# Shaping a minibinder against a DjlA domain protein

A lone phenylalanine stood out among the leucines, isoleucines and charged side chains of this mostly helical site. It belonged to the target, a co-chaperone DjlA N-terminal domain-containing protein from Pseudomonadota.

Target sequence: MLIKMLPYEKKALLVELDRLLALSDNPLLWDGKTKDELTSDSDLNNLTIQKDSLETELLEEMEQYSPGLSDKGVFGGVFSRSAEDNLIEKLKVYPLSRIDAPGSRIQAATAVLKILLEDKKTENLATPKIIIFQLFLVALRDGQISSIEWMLLKDIQLYFKVPDFIFKDLLDRAEELNSEVSKTLSLIIE

Starting minibinder, 63 residues: MTKKEIRQLRRDLTDYFAFEKEYPYLLSPDDLKDPDTQERMKDFKEMADKKMKYMKRVIKRSR

Co-folded model of the target and the binder:
Amino acid sequence: MLIKMLPYEKKALLVELDRLLALSDNPLLWDGKTKDELTSDSDLNNLTIQKDSLETELLEEMEQYSPGLSDKGVFGGVFSRSAEDNLIEKLKVYPLSRIDAPGSRIQAATAVLKILLEDKKTENLATPKIIIFQLFLVALRDGQISSIEWMLLKDIQLYFKVPDFIFKDLLDRAEELNSEVSKTLSLIIE
Amino acid sequence: MTKKEIRQLRRDLTDYFAFEKEYPYLLSPDDLKDPDTQERMKDFKEMADKKMKYMKRVIKRSR
Repeated sequence: MLIKMLPYEKKALLVELDRLLALSDNPLLWDGKTKDELTSDSDLNNLTIQKDSLETELLEEMEQYSPGLSDKGVFGGVFSRSAEDNLIEKLKVYPLSRIDAPGSRIQAATAVLKILLEDKKTENLATPKIIIFQLFLVALRDGQISSIEWMLLKDIQLYFKVPDFIFKDLLDRAEELNSEVSKTLSLIIE
Repeated sequence: MTKKEIRQLRRDLTDYFAFEKEYPYLLSPDDLKDPDTQERMKDFKEMADKKMKYMKRVIKRSR
């Protein structure tokens, strides 16, 4: 876990950025049901984000190395609320007919990103490079980076003032590493 | 191997390769002189070595 290479505050930031990327385009559930399963009795205020085992296991492993949330009683926590809870709050402003629209999902995720990045600037380039590289590895876990993930990654690049050639180098390295991992895994499992 | 074990093996390989191949690119020579960075690198190496030992045991039992 590259998270171990980061200072305390940036460990917390990386976990929440990974959570935001992982969840940003996931299916939405109301009362535990998909949009197609809703009835007149369904509680539309009970919005949750569907998660899979891959995402859950990754985030749980990363959380072992970072500060907890202050709303869970963790002394010295960097963030008061999870990126997931903030994302749900931002999505709730949309009516059911528009909430799954790409524009709605992007606007909600971008609003959460701005909250996470408040007062997180740094003068050294190592911290942003580690963060962006790890975020590329998470985004590439399923083989491709989604449109929402790309937009979030570009906003993070711009926030940290990472030059385009470095951003491209980090992506190329993450893709090569992911390819080598997949090849090695296939040989082990065969 | 279970699906969960395969997902863990992928993460462990990713951590090992990131440690072996990419940290010299991510850190400048000046970063490598910083004692706090050196301690975090030591902790990362220890974690990567533990993951490698576990992966070797899982692979051996699968044969």

All structures here were predicted, and every shift in binding was computed from them rather than measured.

The binder's first helix ran from the target's Glu57 and Leu185, past Val181, to Phe133 and its neighbours. Its third helix covered the target's N-terminal Met1, Leu2 and Met5. Each variant was made from the best design so far, called the template, and compared with it.

## 1. Position 14

Phenylalanine in place of Thr14, in the binder's first helix, was predicted to be very damaging. Threonine had rested against the target's Leu137 and Leu177. The ring kept both and reached Asn178 and Val181, but binder Ala18 and Phe44 lost the target's Leu2. Its bulk may have disturbed the seating of the helices.

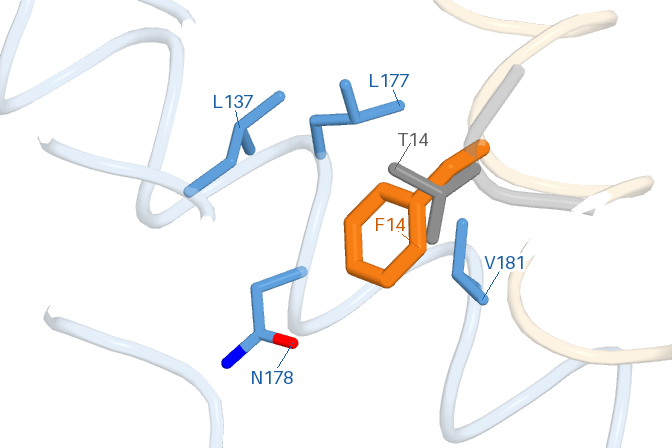
Phenylalanine (orange) in place of Thr14 (gray), with the target's Leu137, Leu177, Asn178 and Val181 in blue. Throughout, dashed lines are the polar contacts of just the one model drawn; a bond that most other predictions lack is treated as absent in the text.

## 2. Position 44

Methionine in place of Phe44, in the third helix, scored about level with the template, which was kept. Like the ring, it lay against the target's Met1, Leu2 and Met5, and it added Lys4. A flexible nonpolar chain apparently served this patch about as well as an aromatic one.

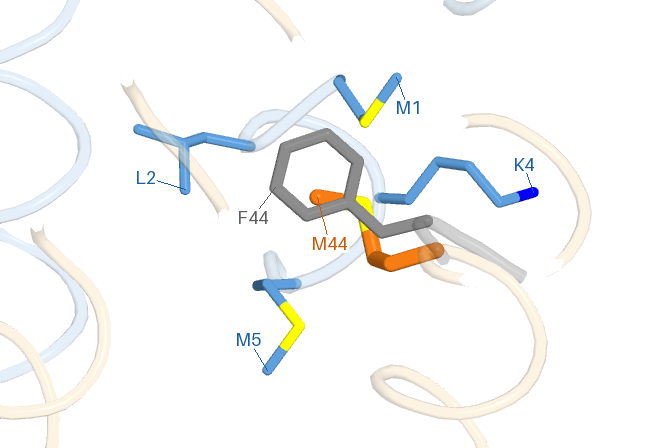
Methionine in place of Phe44, beside the target's Met1, Leu2, Lys4 and Met5.

## 3. Positions 7, 10 and 26

Glycine in place of Arg7, glutamate in place of Arg10 and methionine in place of Leu26 together scored far below the template. Position 7 lost the target's Leu54 and a salt bridge to Glu57, and position 10 lost Val181 and a hydrogen bond to Ser182. Methionine kept leucine's partners. The missing arginines and glycine's poor fit to helices were plausible causes, though no change was tested alone.

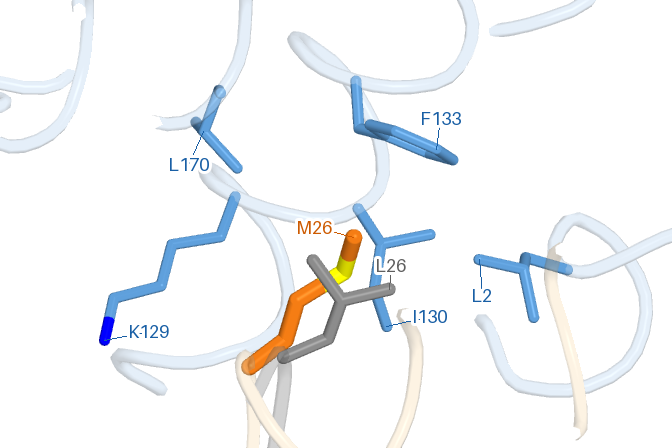
Methionine in place of Leu26, among the target's Leu2, Lys129, Ile130 and Phe133.

## 4. Position 4

Arginine in place of the binder's Lys4 was predicted to be tolerated, without displacing the template. Lysine had leaned on the target's Glu57, and arginine added a salt bridge to it. Such a pair near a helix end may gain little because water competes for both charges.

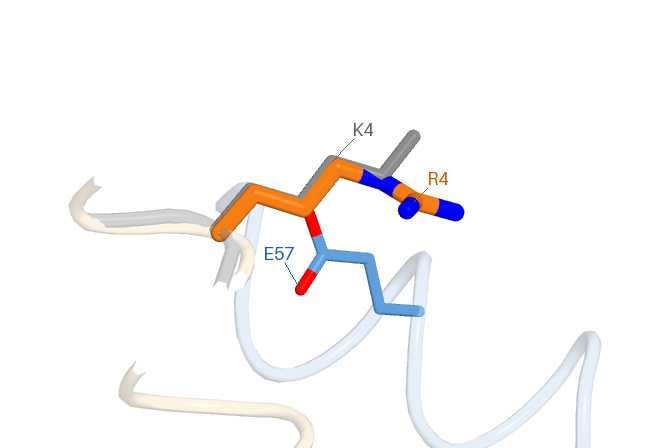
Arginine in place of binder Lys4, next to the target's Glu57.

## 5. Position 43

Tyrosine in place of Asp43, in the third helix, was expected to hurt. Aspartate had only grazed the target's Lys4, and tyrosine found no lasting partner. Binder Arg40 now lay near the target's Lys11, so removing a negative charge may have left nearby positive ones less well balanced.

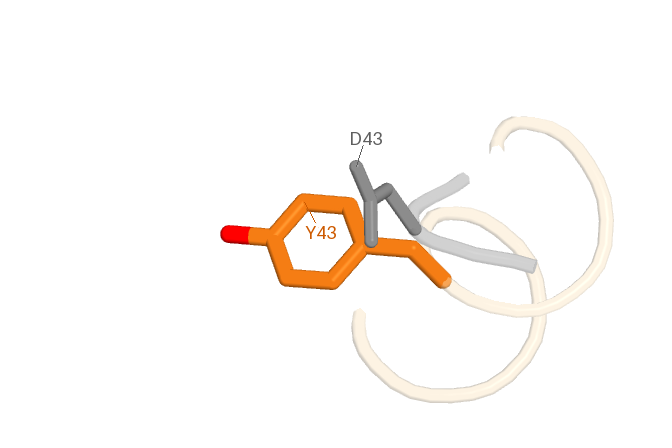
Tyrosine in place of Asp43, with the old binder overlaid on the new pose and no target residue near enough to draw.

## 6. Positions 13, 18, 21 and 44

A variant with isoleucine in place of Leu13, valine in place of Ala18, proline in place of Lys21 and tyrosine in place of Phe44 scored below the template. Three positions kept their partners, but position 21 lost its packing and salt bridge with the target's Glu180. Proline also lacks the amide hydrogen that a helix uses, making it the likeliest, though unproven, cause.

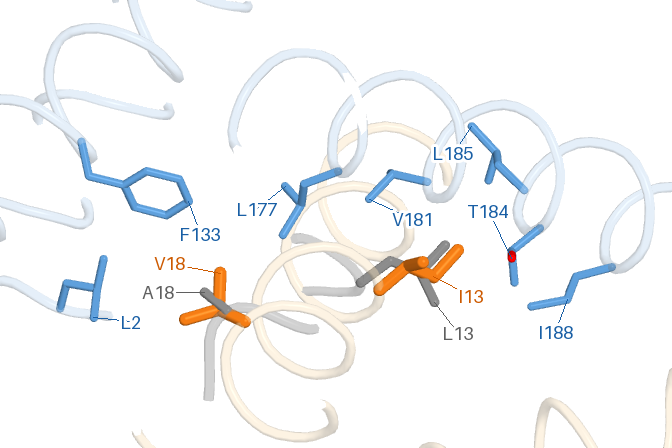
Isoleucine in place of Leu13 and valine in place of Ala18, with target residues including Leu2, Val181 and Leu185.

## 7. Positions 10, 40, 41 and 47

Leucine in place of Arg10, histidine in place of Arg40, tyrosine in place of Met41 and phenylalanine in place of Met47 were jointly predicted to be damaging. The arginines' hydrogen bonds to the target's Ser182 and Met5 backbone disappeared, and position 41 let go of Met5. Position 47 kept its partners. New packing on the target's Leu54 and Pro7 seemingly did not compensate.

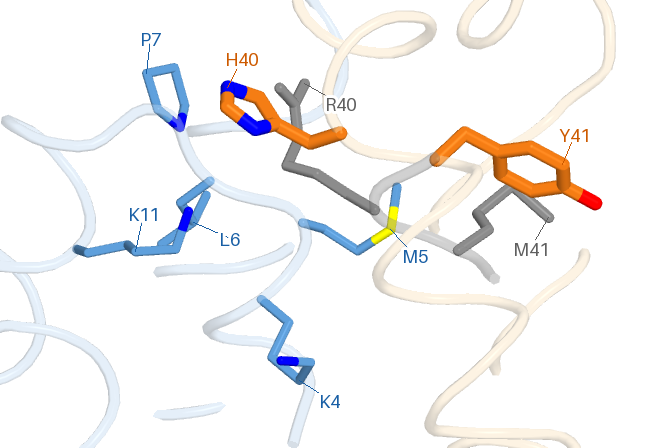
Histidine in place of Arg40 and tyrosine in place of Met41, near the target's Met5, Leu6 and Pro7.

## 8. Positions 22, 44 and 53

Methionine in place of Glu22, tyrosine in place of Phe44 and alanine in place of Lys53 were expected neither to help nor to hurt, and were not kept. Methionine still touched the target's Phe133 and Arg173, without glutamate's salt bridge. Tyrosine covered the same patch as phenylalanine, and position 53 remained off the interface. The bridge therefore looked dispensable.

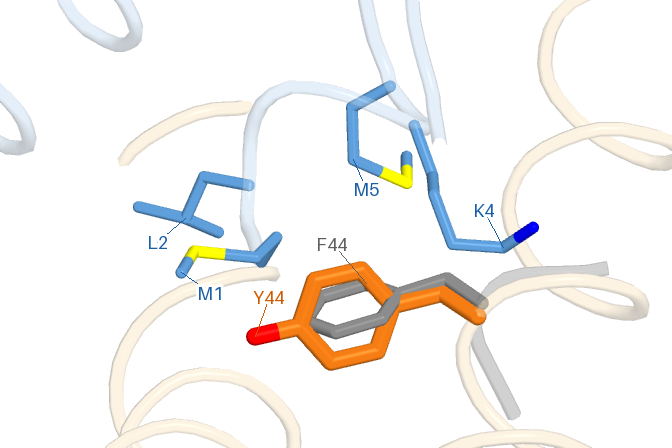
Tyrosine in place of Phe44, beside the target's Met1, Leu2, Lys4 and Met5.

## 9. Position 25

Aspartate in place of Tyr25, near the end of the first helix, scored below the template. Tyrosine had lain against the target's Lys129, Leu170 and Arg173, hydrogen bonding to Asp169 and, through its backbone, to Lys129. Aspartate offered only a salt bridge to Arg173, apparently a poor exchange for a broad ring with a polar tip.

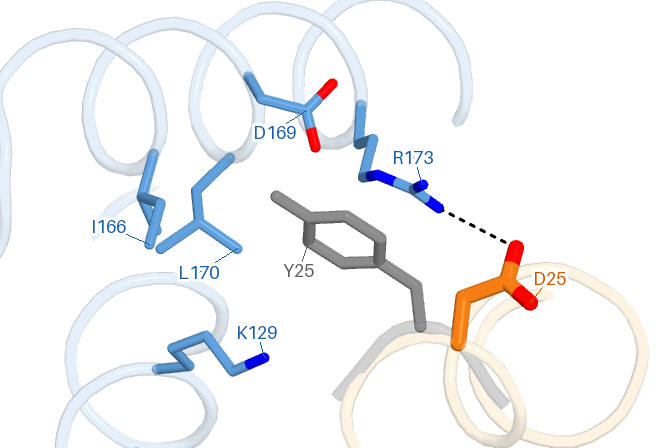
Aspartate in place of Tyr25, with the target's Lys129, Asp169, Leu170 and Arg173.

## 10. Positions 25, 40 and 44

Glutamate in place of both Tyr25 and Arg40, with tyrosine in place of Phe44, was expected to hurt. Position 25 now merely brushed the target's Arg173. Position 40 lost its hydrogen bond to the target's Met5 backbone, while position 44 gained one to that of Met1. Given the previous variant, losing the ring at 25 probably contributed.

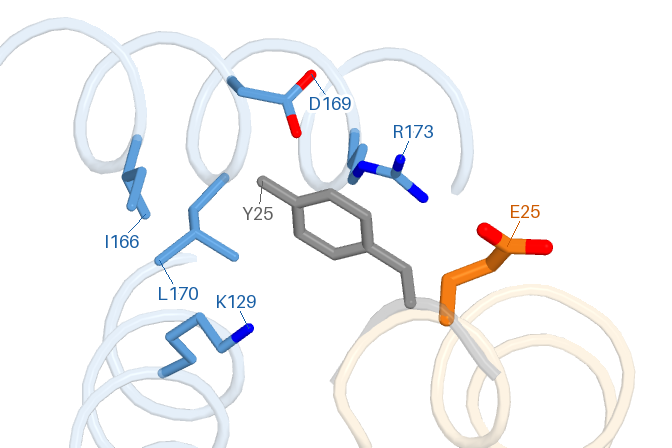
Glutamate in place of Tyr25, with the target's Lys129, Asp169, Leu170 and Arg173.

## 11. Position 13

Isoleucine in place of Leu13, this time alone, was predicted to be advantageous and entered the template. It kept the target's Val181, Thr184 and Leu185 but released Ile188, while binder Ile6 gained the target's Leu185. Branching nearer the backbone may have adjusted the fit on this largely nonpolar stripe, although the contacts gave no clear explanation.

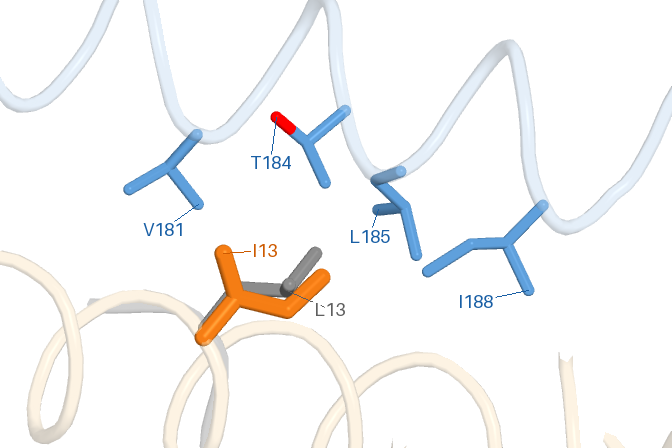
Isoleucine in place of Leu13, along the target's Val181, Thr184, Leu185 and Ile188.

## 12. Position 14

On the new template, phenylalanine in place of Thr14 was expected to hurt badly. Threonine had only skimmed the target's Leu137, Leu177 and Val181, whereas the ring pressed on all three. Contacts shifted as far away as binder Lys4, Arg7 and Gln8, again suggesting too little room.

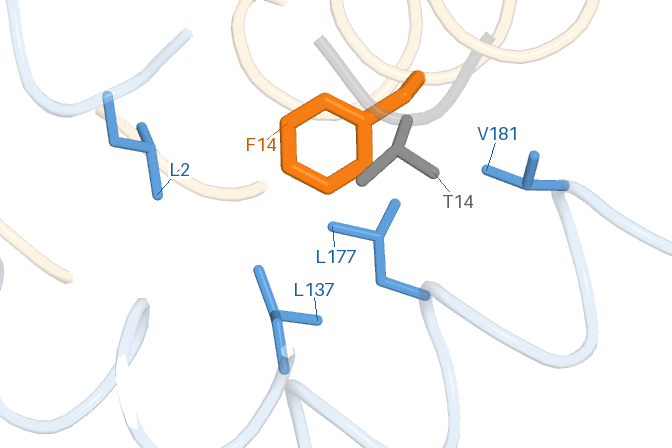
Phenylalanine in place of Thr14, with the target's Leu2, Leu137, Leu177 and Val181.

## 13. Position 15

Valine in place of Asp15 scored about the same as the template and was set aside. Aspartate had hydrogen bonded to the backbone of the target's Met1 while sitting near its negatively charged Glu61. Valine removed both an attraction and a repulsion, which may have cancelled.

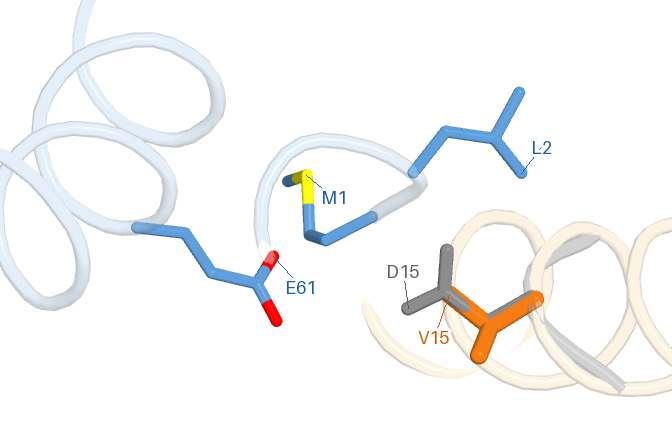
Valine in place of Asp15, near the target's Met1, Leu2 and Glu61.

## 14. Position 43

Tyrosine in place of Asp43 scored far below the current template. As before, a glancing contact with the target's Lys4 vanished and tyrosine found no steady partner. Packing elsewhere was both gained and lost, so the contacts did not explain so large a drop.

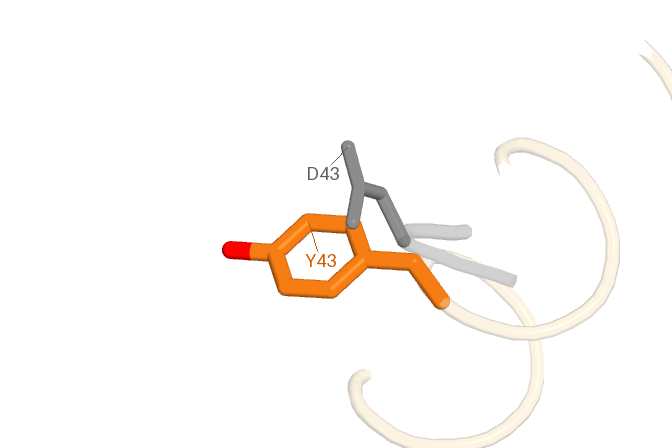
Tyrosine in place of Asp43, with the old binder superimposed on the new pose and no target residue within drawing range.

## 15. Positions 12, 22 and 24

Alanine in place of Asp12, methionine in place of Glu22 and glycine in place of Pro24 were together expected to help, and all were carried forward. Alanine removed a negative charge near the target's Glu61. Position 22 moved from the target's Phe133 and Arg173 to Met5 and Ile130, while position 24 had no steady partner before or after. Relief of repulsion was a reasonable explanation, but the changes were not separated.

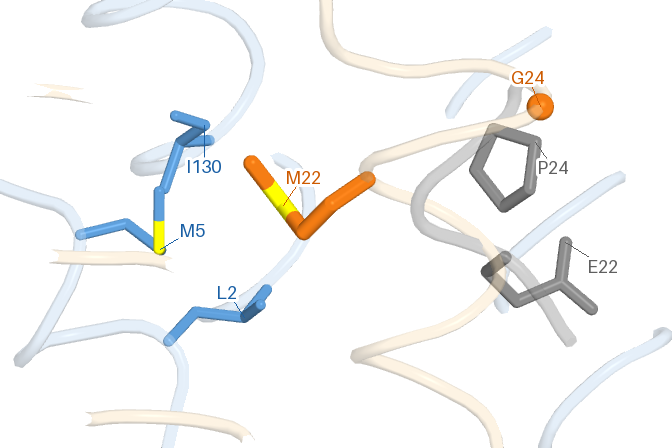
Methionine in place of Glu22 and glycine in place of Pro24, with the old binder overlaid on the new pose near the target's Leu2, Met5 and Ile130.

## 16. Positions 18, 23, 32 and 59

With threonine in place of Ala18, phenylalanine in place of Tyr23, arginine in place of Leu32 and valine in place of Ile59, the variant scored above the template and replaced it. Tyrosine had lacked a stable partner, but phenylalanine settled on the target's Leu2 and Met5. Positions 18 and 59 kept the target's Leu2 and Ile188 respectively, and position 32, in the second helix, stayed clear. Binder Met22 returned to the target's Phe133 and Arg173. The added nonpolar packing may have mattered, though credit belonged to the set.

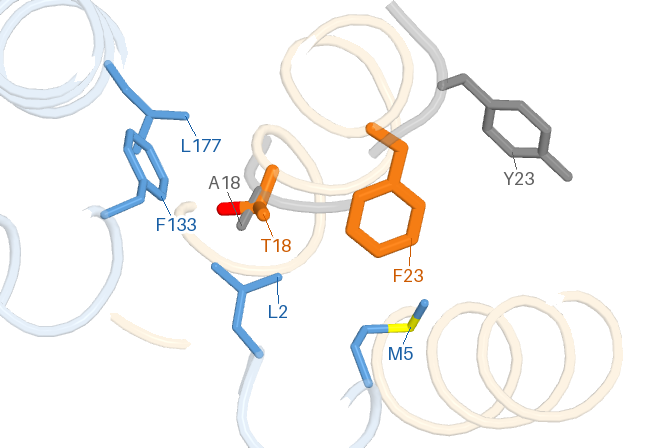
Threonine in place of Ala18 and phenylalanine in place of Tyr23, with the target's Leu2, Met5, Phe133 and Leu177.

## 17. Positions 13, 22 and 24

Leucine in place of Ile13, glutamate in place of Met22 and proline in place of Gly24, all reversions, were predicted to be tolerated, and the template stood. Their packing partners were unchanged, and glutamate regained its salt bridge to the target's Arg173. Isoleucine's earlier advantage may thus have depended on context. The result also pointed indirectly to binder Ala12 as the useful change in variant 15.

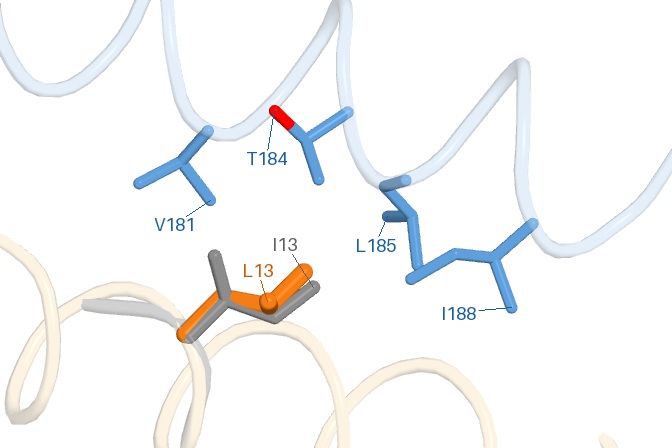
Leucine in place of Ile13, along the target's Val181, Thr184, Leu185 and Ile188.

## 18. Position 26

Glutamine in place of Leu26 was predicted to be severely damaging. Leucine had nestled among the target's Leu2, Lys129 and Ile130, whereas glutamine only brushed Lys129, Leu170 and Arg173. A polar amide is costly to bury without hydrogen bonds, which probably kept it out of this largely nonpolar patch.

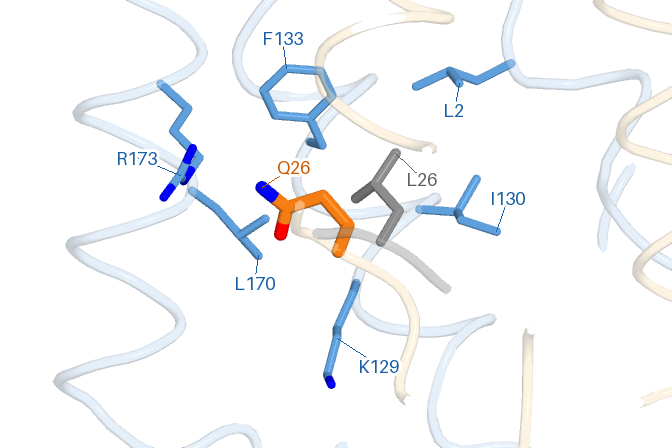
Glutamine in place of Leu26, with the target's Leu2, Lys129, Ile130, Phe133, Leu170 and Arg173.

## The resulting design

Variant 16 was the best overall. It scored far above the start, with a confidently predicted interface, and its new residues were Ala12, Ile13, Thr18, Met22, Phe23, Gly24, Arg32 and Val59.

Final sequence: MTKKEIRQLRRAITDYFTFEKMFGYLLSPDDRKDPDTQERMKDFKEMADKKMKYMKRVVKRSR

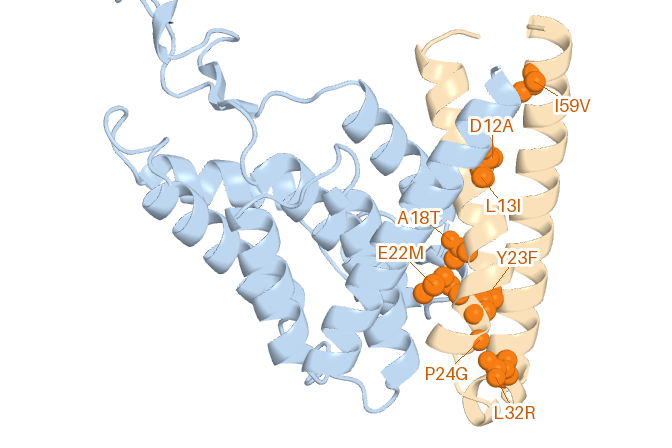
The whole final complex, with the target pale blue, the binder pale orange and side chains that differ from the start as orange spheres.

## What the target wanted from a binder

The predictions favored a long first helix joining two nonpolar regions. Binder Ile6, Leu9, Ile13 and Phe17 followed the target's helix from Leu177 to Ile189. Binder Phe23, Leu26 and Phe44 gathered around the target's Leu2, Met5 and Ile130. Single changes gave the clearest support for a nonpolar side chain at binder position 26 and tyrosine at 25, while 44 also accepted methionine. Either methionine or glutamate at 22 could cover the target's Phe133.

Near the target's acidic Glu57 and Glu61, the favored design kept binder Arg7, Arg11 and Lys51 and was neutral at position 12. It also retained the hydrogen bond from binder Arg10 to target Ser182 and the salt bridge from binder Lys21 to target Glu180, although those positions were only changed in groups.

The predictions argued against a bulky ring at binder position 14, tyrosine in place of Asp43, an acid at 25 and a polar amide at 26. Less certainly, they disfavored glycine at 7 and proline at 21, where each removed a salt bridge and risked weakening the helix.